The target was a LytT family two-component system response regulator from Spirosoma.

Target sequence: MTTIAPLPTSPVHTTDSAVYSPATHRITLFCQNRSIVIASEDIVWLEGSGNYTFIHTRDKRRYLMAKTLKSFEMELSNAPFARIHKSHVVNLAYVKRIAFGMNAFIELAGGKTLTIARRRLTPTRTQYNQHQKVMAN

Starting minibinder sequence: DLEELRKDLIRIITIYRNQTIVATSHFIKKVKENGGKAAEKDLKAFLSVSKKIRDMFESELKEFRKKLKEALQ

Structure prediction before any mutation:
Amino acid sequence: MTTIAPLPTSPVHTTDSAVYSPATHRITLFCQNRSIVIASEDIVWLEGSGNYTFIHTRDKRRYLMAKTLKSFEMELSNAPFARIHKSHVVNLAYVKRIAFGMNAFIELAGGKTLTIARRRLTPTRTQYNQHQKVMAN
Amino acid sequence: DLEELRKDLIRIITIYRNQTIVATSHFIKKVKENGGKAAEKDLKAFLSVSKKIRDMFESELKEFRKKLKEALQ
């Protein structure tokens, strides 16, 4: 117990990781000897902060992962997620209202409003229109 | 009603605790990887995410106190 071995020479990974399963539409979060499984449909939006991402879920819980927003965006490639800001990825299924004017924003179910960055206006409009077409069919 | 408020408070505190542990543990790991010194980018990221964690926690506590006042009327 008191013997201290040299640190392993293997790369030290981050303490947190997330694994998305496209076949089941679930993301597993690995934190502190525990795993939490979240259906991607329960994720309302993702908020980036440097090398961290907050995961906001519909049950008003939120999780923090030491994983970049870009990395999450790449893994959540199935249809309802849109990058609307350098710091915001939203689940389009939770959009209550969207405005594309001079001060573009999305209002989510529950009242949260998020700014759409100017350079993201066109991609966001396209993704939202495609989402609405799929939902109408 | 008061039992639901107790559960809500536990949820708020648990989220704050868990997010703080993630941020602090990651920052400490980055310092160790950088020879015991905090790189400026890592410190900035840690301070920024820590402020967001605190702001979210304080916002939820404010809402909780409002609910508690309403339940006690």
């Amino acid at each position: 117990m008191t013997t201290i071995a040299p640190l392993p020479t293997s790369p030290v990974h981050t303490t947190d990781s997330a694994v998305y399963s496209p076949a089941t539409h679930r993301i597993t979060l690995f934190c502190q000897n525990r795993s939490i499984v979240i259906a991607s449909e329960d994720i309302v939006w993702l908020e980036g902060s440097g090398n961290y991402t907050f995961i906001h879920t519909r049950d008003k819980r939120r999780y923090l992962m030491a994983k970049t927003l870009k990395s999450f965006e790449m893994e959540l490639s199935n249809a309802p997620f849109a990058r609307i800001h350098k710091s915001h990825v939203v689940n389009l299924a939770y959009v209550k209202r969207i405005a594309f004017g001079m001060n573009a924003f999305i209002e989510l179910a529950g009242g949260k409003t998020l700014t759409i960055a100017r350079r993201r206006l066109t991609p966001t409009r396209t993704q939202y229109n495609q989402h609405q077409k799929v939902m109408a069919n | 009603d008061l039992e639901e408020l107790r559960k809500d408070l536990i949820r708020i505190i648990t989220i704050y605790r868990n997010q703080t542990i993630v941020a602090t543990s990651h920052f400490i790991k980055k310092v160790k990887e950088n020879g015991g010194k905090a790189a400026e980018k890592d410190l900035k990221a840690f301070l920024s995410v820590s402020k967001k964690i605190r702001d979210m926690f304080e916002s939820e506590l404010k809402e909780f106190r409002k609910k508690l006042k309403e339940a006690l009327q």

All structures and binding effects described here were predicted by computer, not measured in a laboratory.

## Design 1: position 26

Histidine 26 to phenylalanine was predicted to make no real difference. On the binder's first helix, His26 lay against target Tyr52 and Ala66. Phenylalanine kept both contacts and added target Asn51, suggesting that either flat ring suited this surface. The starting sequence remained the parent, the best design so far and the basis for the next.

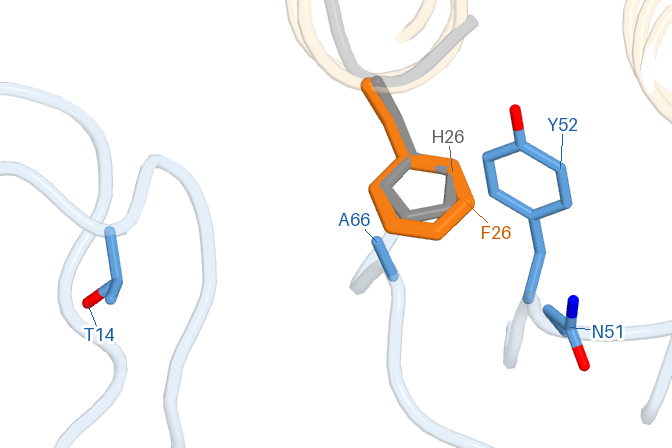
Histidine 26 to phenylalanine, with the old side chain gray, the new one orange, and target Thr14, Asn51, Tyr52 and Ala66 blue. Each close-up shows one of several predicted models, with close polar atoms joined by dashes; some don't hold up in repeat predictions, and the text doesn't count them.

## Design 2: position 49

Valine 49 to isoleucine, on the second helix, left modelled binding about the same. Both side chains met the hydrophobic patch of target Tyr52, Phe54 and Leu64, so the extra carbon found no new partner. The parent was kept.

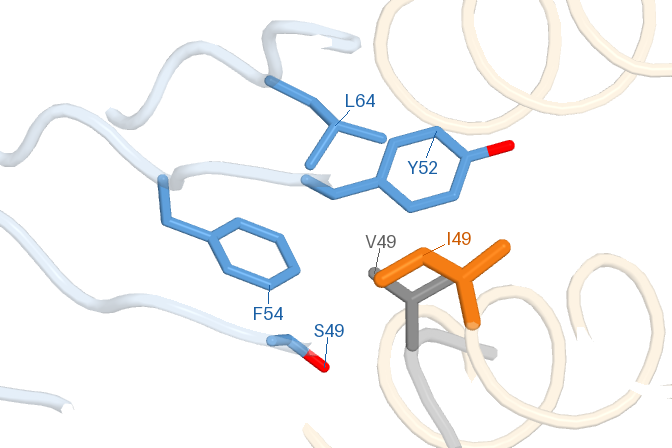
Valine 49 to isoleucine beside target Tyr52, Phe54 and Leu64.

## Design 3: position 33

Carrying glutamate 33 to alanine, the binder was expected to attach less firmly. Neither residue made steady contact with the target from this first-helix position, and binder Lys29 even gained a salt bridge to target Asp16. The contacts did not explain the decline, and the substitution was dropped.

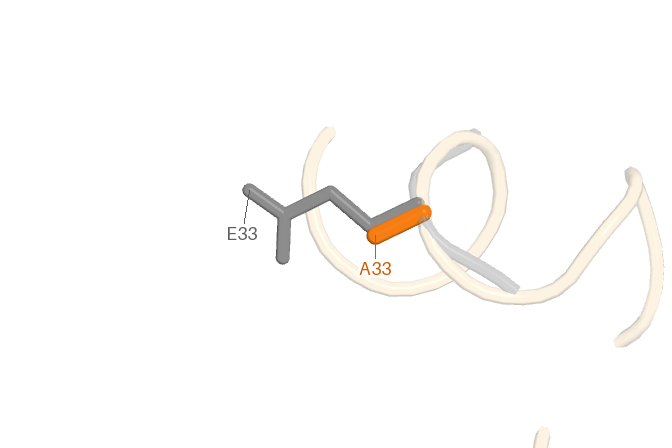
Glutamate 33 to alanine, with the old binder overlaid on the new pose and no target residue close enough to draw.

## Design 4: positions 11 and 29

For the variant with arginine 11 to glutamine and lysine 29 to serine, predicted affinity stayed level. On the first helix, Arg11 had hydrogen-bonded to the backbone of target Lys60, whereas Gln11 only grazed target Arg61. Binder Ser29 lost the lysine's contact with target Thr14. Neither original contact seemed essential, but the parent stayed.

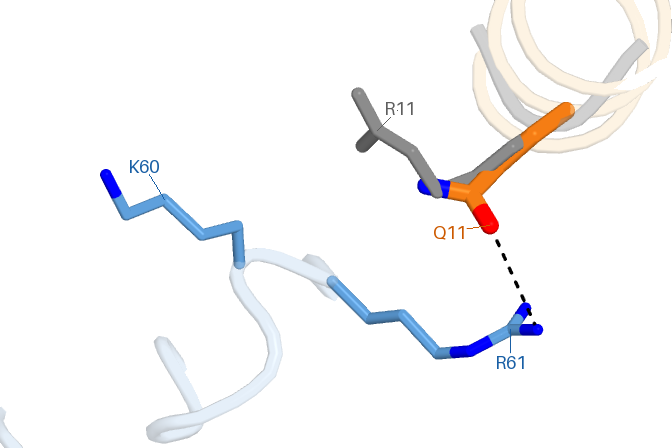
Arginine 11 to glutamine near target Lys60 and Arg61.

## Design 5: position 48

For serine 48 to asparagine, the computed verdict was no difference. The serine, on the second helix, had only brushed target Ser49, and asparagine made no lasting contact, so little was probably at stake. The substitution was not kept.

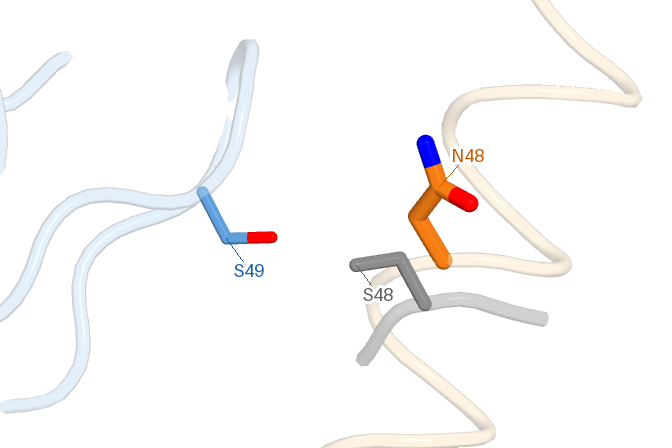
Serine 48 to asparagine near target Ser49.

## Design 6: position 23

Alanine 23 to asparagine made predicted binding far weaker. Ala23, on the binder's first helix, had hydrogen-bonded through its backbone to target Tyr52. The variant could not be placed reliably on the target, perhaps because so close an approach left no room for a larger, polar side chain. Alanine stayed.

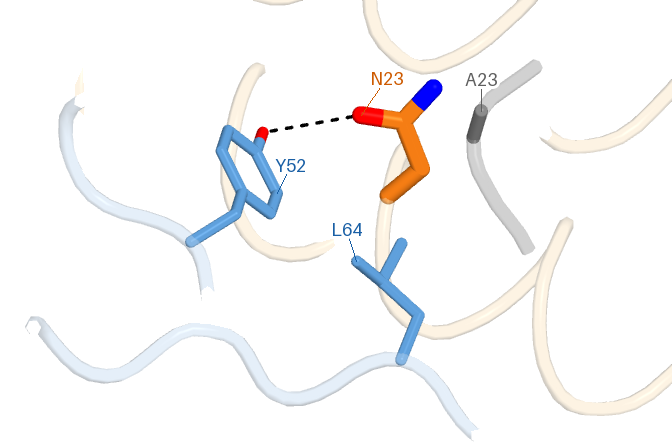
Alanine 23 to asparagine with target Tyr52 and Leu64.

## Design 7: positions 52 and 60

With lysine 52 to alanine and glutamate 60 to isoleucine, the binder was predicted to hold less firmly. Its second helix lost the salt bridges from Lys52 to target Glu47 and from Glu60 to target Arg62. In a shifted pose, binder Ala52 touched target Phe54 and made a backbone hydrogen bond to target Arg62, while binder Ile60 met target Arg61. Lost charge pairing was a plausible cause, though neither substitution was tested alone. Both were discarded.

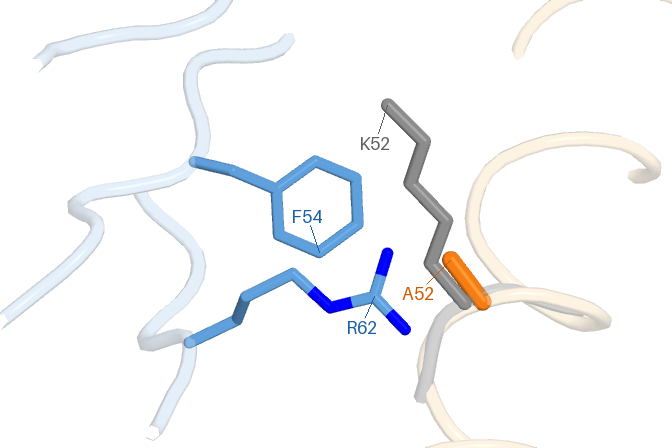
Lysine 52 to alanine near target Phe54 and Arg62, with the old binder overlaid on the new pose.

## Design 8: positions 29 and 53

For lysine 29 to asparagine with isoleucine 53 to leucine, computed affinity fell. Binder Asn29 lost contact with target Thr14, while Leu53, on the second helix, still met target Phe54. First-helix contacts rearranged, letting go of target Lys60, Arg62 and Phe54. Design 4 had tolerated losing the Thr14 contact, which cast suspicion on leucine's different branching without proving it responsible. The parent stood.

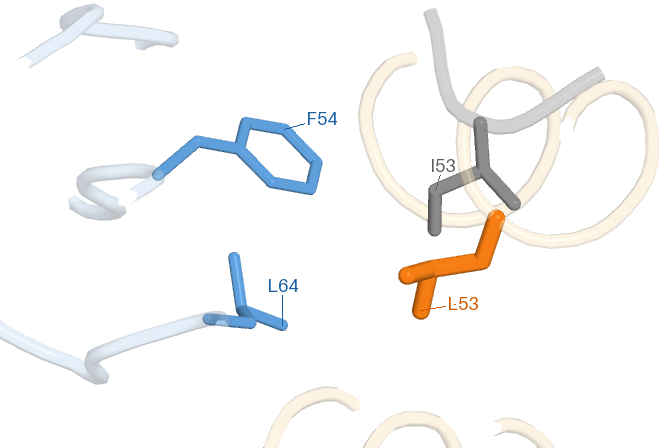
Isoleucine 53 to leucine beside target Phe54 and Leu64.

## Design 9: position 56

For methionine 56 to tyrosine, the prediction was better binding. Met56, on the binder's second helix, had rested against target Phe54 and Arg62. Tyrosine kept both, reached target His56 and Glu47, and hydrogen-bonded to that glutamate. A ring tipped with a hydroxyl probably suited this boundary between aromatic and charged surface. This design became the parent.

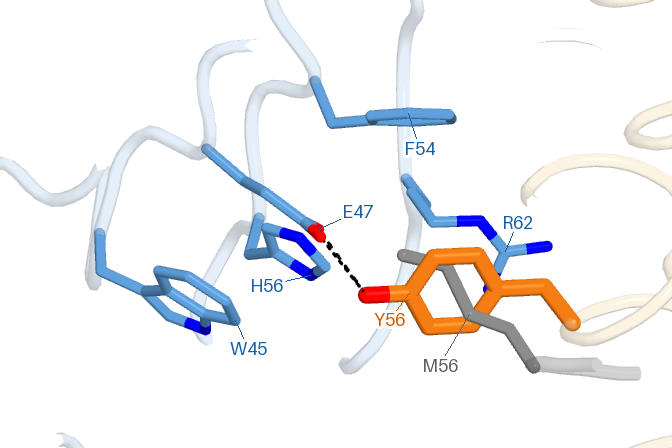
Methionine 56 to tyrosine among target Glu47, Phe54, His56 and Arg62.

## Design 10: position 19

Glutamine 19 to alanine made modelled binding far stronger. Gln19, on the binder's first helix, had touched target Phe54 and Leu64 and hydrogen-bonded to the backbone of target Arg62. Alanine kept only the leucine contact, while binder Asp8 gained a salt bridge to target Arg61, which binder Arg11 also approached despite their like charges.

Fewer contacts at one position therefore did not mean a poorer design. Removing a long polar side chain from a hydrophobic patch may have let the helix settle more comfortably. The new parent carried Ala19 and Tyr56.

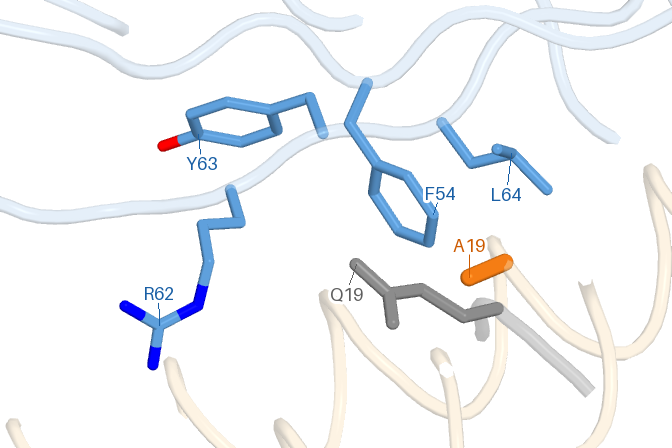
Glutamine 19 to alanine with target Phe54, Arg62, Tyr63 and Leu64.

## Design 11: positions 15 and 53

Carrying isoleucine 15 to valine and isoleucine 53 to valine, the binder was expected to attach far less firmly. On its first helix, Val15 kept target Tyr63 but no longer reached target Arg61. On its second, Val53 still touched target Phe54. Trimming a carbon from each may have loosened the fit, though their shares could not be separated. Both isoleucines stayed.

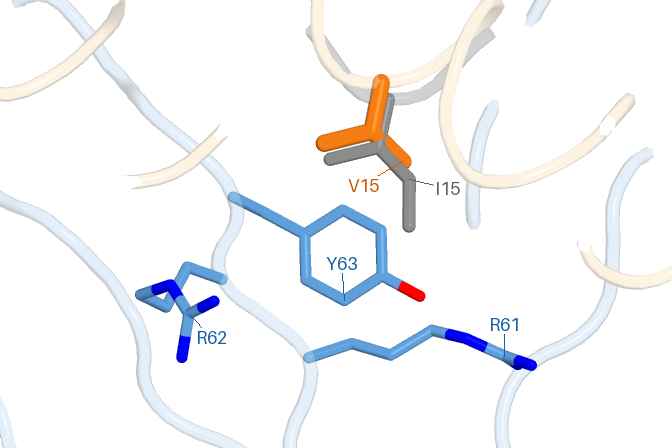
Isoleucine 15 to valine beside target Arg61, Arg62 and Tyr63.

## Design 12: position 52

For the lysine 52 to arginine variant, predicted affinity fell sharply. Like lysine, arginine formed a salt bridge with target Glu47 and lay against target Phe54, so its own contacts did not explain the drop. Elsewhere, binder Tyr16 lost its hydrogen bond to target Arg62, and binder Ile21 left target Gln32, hinting that the bulkier tip disturbed the wider fit. Lysine was retained.

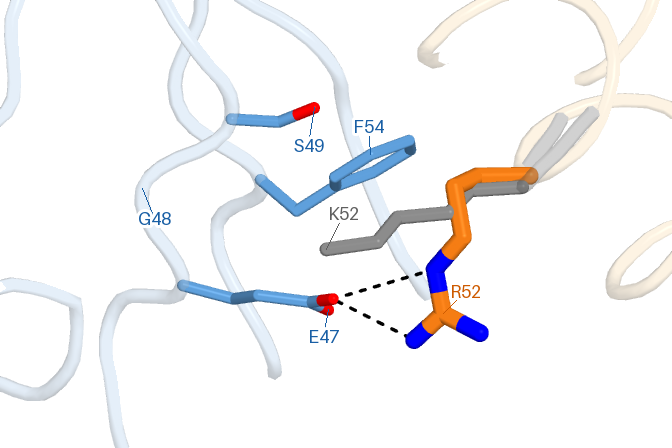
Lysine 52 to arginine near target Glu47, Ser49 and Phe54.

## Design 13: positions 26 and 60

Histidine 26 to isoleucine with glutamate 60 to arginine drew a far worse prediction. No dependable pose emerged. In the parent, His26 had met target Tyr52 and Ala66, and Glu60 had paired with target Arg61 and Arg62. Reversing that charge probably caused repulsion, although losing the ring could also have mattered. Neither substitution went forward.

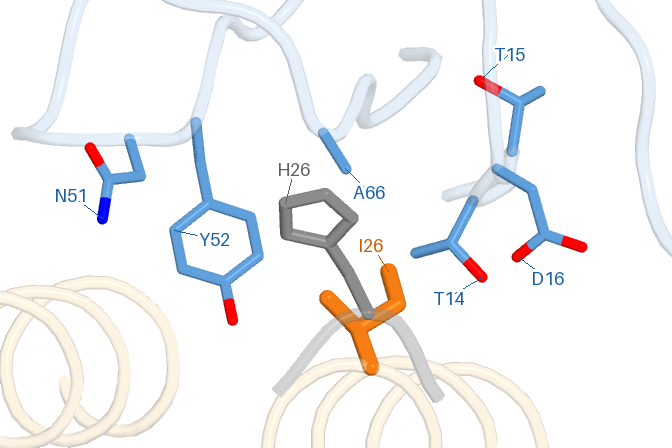
Histidine 26 to isoleucine with target residues including Asn51, Tyr52 and Ala66.

## Design 14: position 7

Lysine 7 to arginine made no appreciable difference to computed binding. Neither side chain steadily engaged the target from this first-helix position. The hydrogen bond from binder Tyr16 to target Arg62 disappeared again, so its loss alone was unlikely to explain design 12. The parent was unchanged.

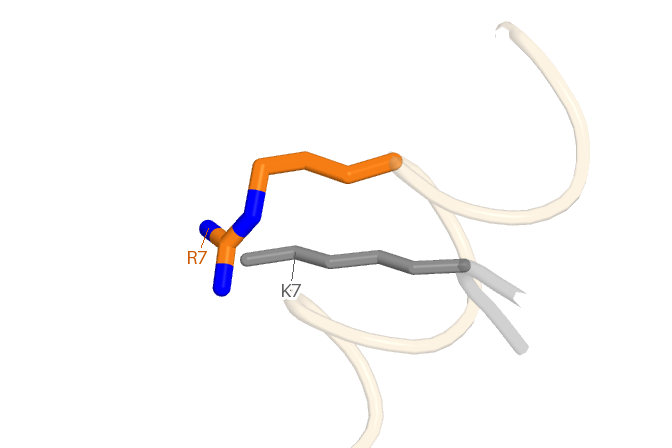
Lysine 7 to arginine, with no target residue close enough to draw.

## Design 15: positions 8 and 45

With aspartate 8 to asparagine and alanine 45 to aspartate, the binder was predicted to attach more firmly. On its first helix, Asn8 replaced the salt bridge to target Arg61 with a hydrogen bond. On its second, Ala45 had only skimmed the target, whereas Asp45 nestled against the target's Gly50 and Asn51 loop and hydrogen-bonded to the Asn51 backbone. Binder Lys41 also gained a hydrogen bond to that asparagine.

A better grip on the loop was a plausible reason, but neither substitution could be credited alone. Both entered the parent.

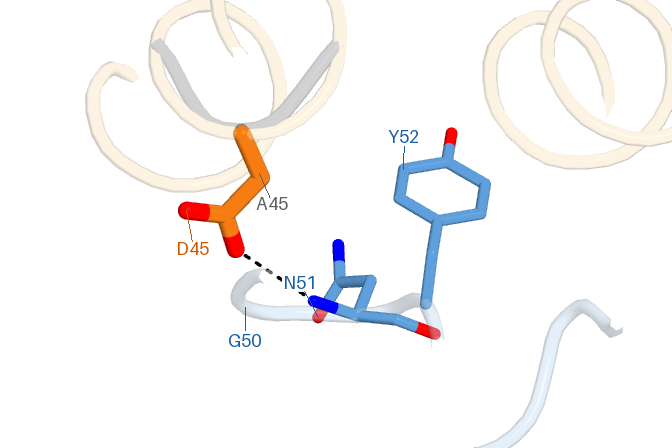
Alanine 45 to aspartate beside target Gly50, Asn51 and Tyr52.

## Design 16: position 49

For valine 49 to isoleucine, now made in the updated parent, modelled affinity stayed level. As in design 2, both residues met target Tyr52, Phe54 and Leu64. Binder Lys52 exchanged target Phe54 for target Ser49 without evident benefit, and valine stayed.

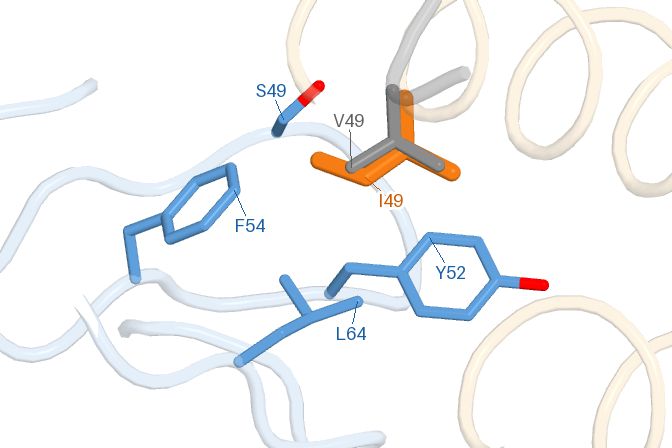
Valine 49 to isoleucine with target Ser49, Tyr52, Phe54 and Leu64.

## Design 17: position 49

For valine 49 to phenylalanine, the computed verdict was far worse. The variant had no trustworthy placement from which to read contacts. The space against target Tyr52, Phe54 and Leu64 had accepted valine and isoleucine but was probably too tight for a rigid ring. The parent was kept.

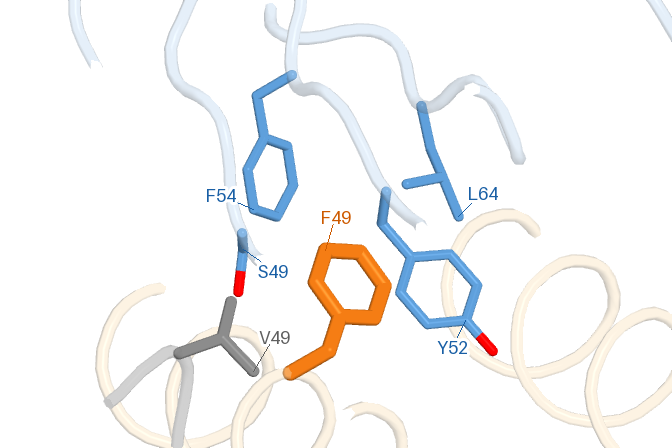
Valine 49 to phenylalanine with target Tyr52, Phe54 and Leu64.

## Design 18: position 56

Tyrosine 56 to glutamate made predicted binding far weaker. Glutamate still touched target Arg62 but lost target Phe54 and the hydrogen bond to target Glu47. Binder Glu60 also lost its salt bridge to that arginine. Unlike methionine or tyrosine, glutamate probably left the phenylalanine poorly covered while bringing negative charge near an acidic residue. Tyrosine stayed.

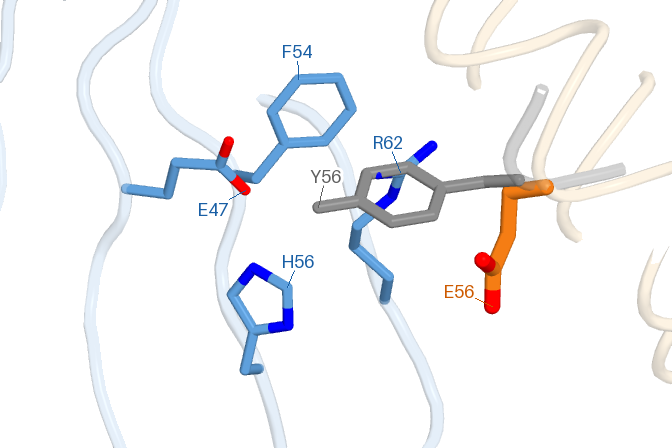
Tyrosine 56 to glutamate among target Glu47, Phe54, His56 and Arg62.

## Design 19: position 41

Carrying lysine 41 to threonine, the binder was expected to attach about as firmly as the parent. This second-helix position lost its hydrogen bond to target Asn51, while binder Asp45 gained one to the same residue, possibly compensating. The substitution was not adopted.

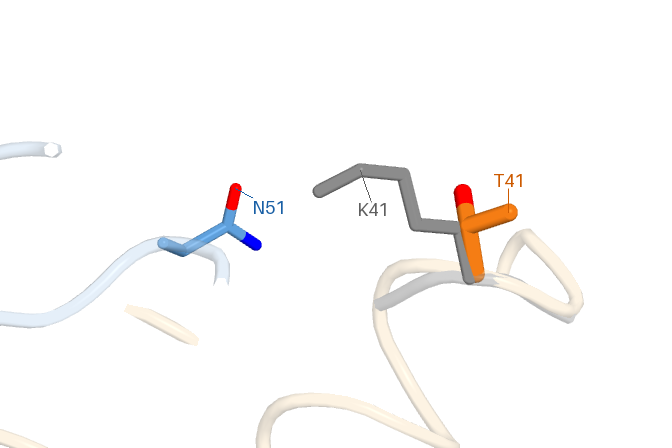
Lysine 41 to threonine near target Asn51.

## What the predictions favored

Design 15 was the best overall, with far better predicted binding than the start. It combined aspartate 8 to asparagine, glutamine 19 to alanine, alanine 45 to aspartate and methionine 56 to tyrosine.

Final sequence: DLEELRKNLIRIITIYRNATIVATSHFIKKVKENGGKAAEKDLKDFLSVSKKIRDYFESELKEFRKKLKEALQ

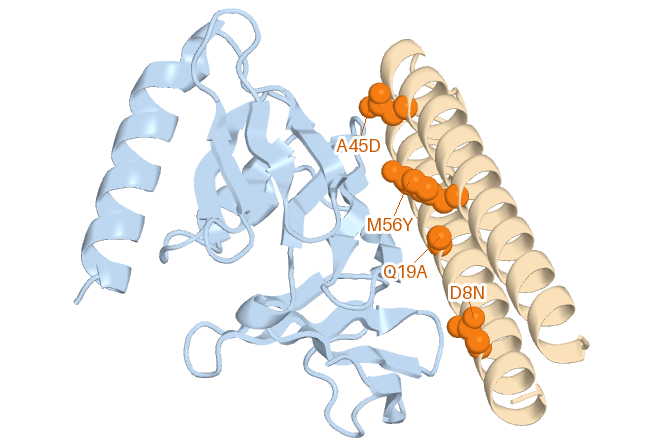
The final complex, with the target pale blue, the binder pale orange and side chains that differ from the start as orange spheres.

Against target Tyr52, Phe54 and Leu64, the predictions favored carefully sized binder side chains: alanine at 19 and 23, valine or isoleucine at 49, a flat ring at 26, and at 56 a tyrosine that also reached target Glu47. Isoleucine seemed preferable at binder positions 15 and 53, although both were changed only in paired substitutions.

Around that core, the predictions favored complementary polar groups, with binder Lys52 facing target Glu47 and binder Glu60 facing target Arg62. Binder Asn8 and Asp45 were favored as a pair, hydrogen-bonding to target Arg61 and Asn51 respectively. Binder positions 7, 11, 41 and 48 tolerated the changes tried.

The predictions argued against larger polar residues at binder positions 19 and 23, phenylalanine at 49, an acid at 56, and designs that removed or reversed the charges at 52 and 60. Even arginine at 52 and alanine at 33 were disfavored, so neither preserving a charge nor staying outside the interface made a substitution safe.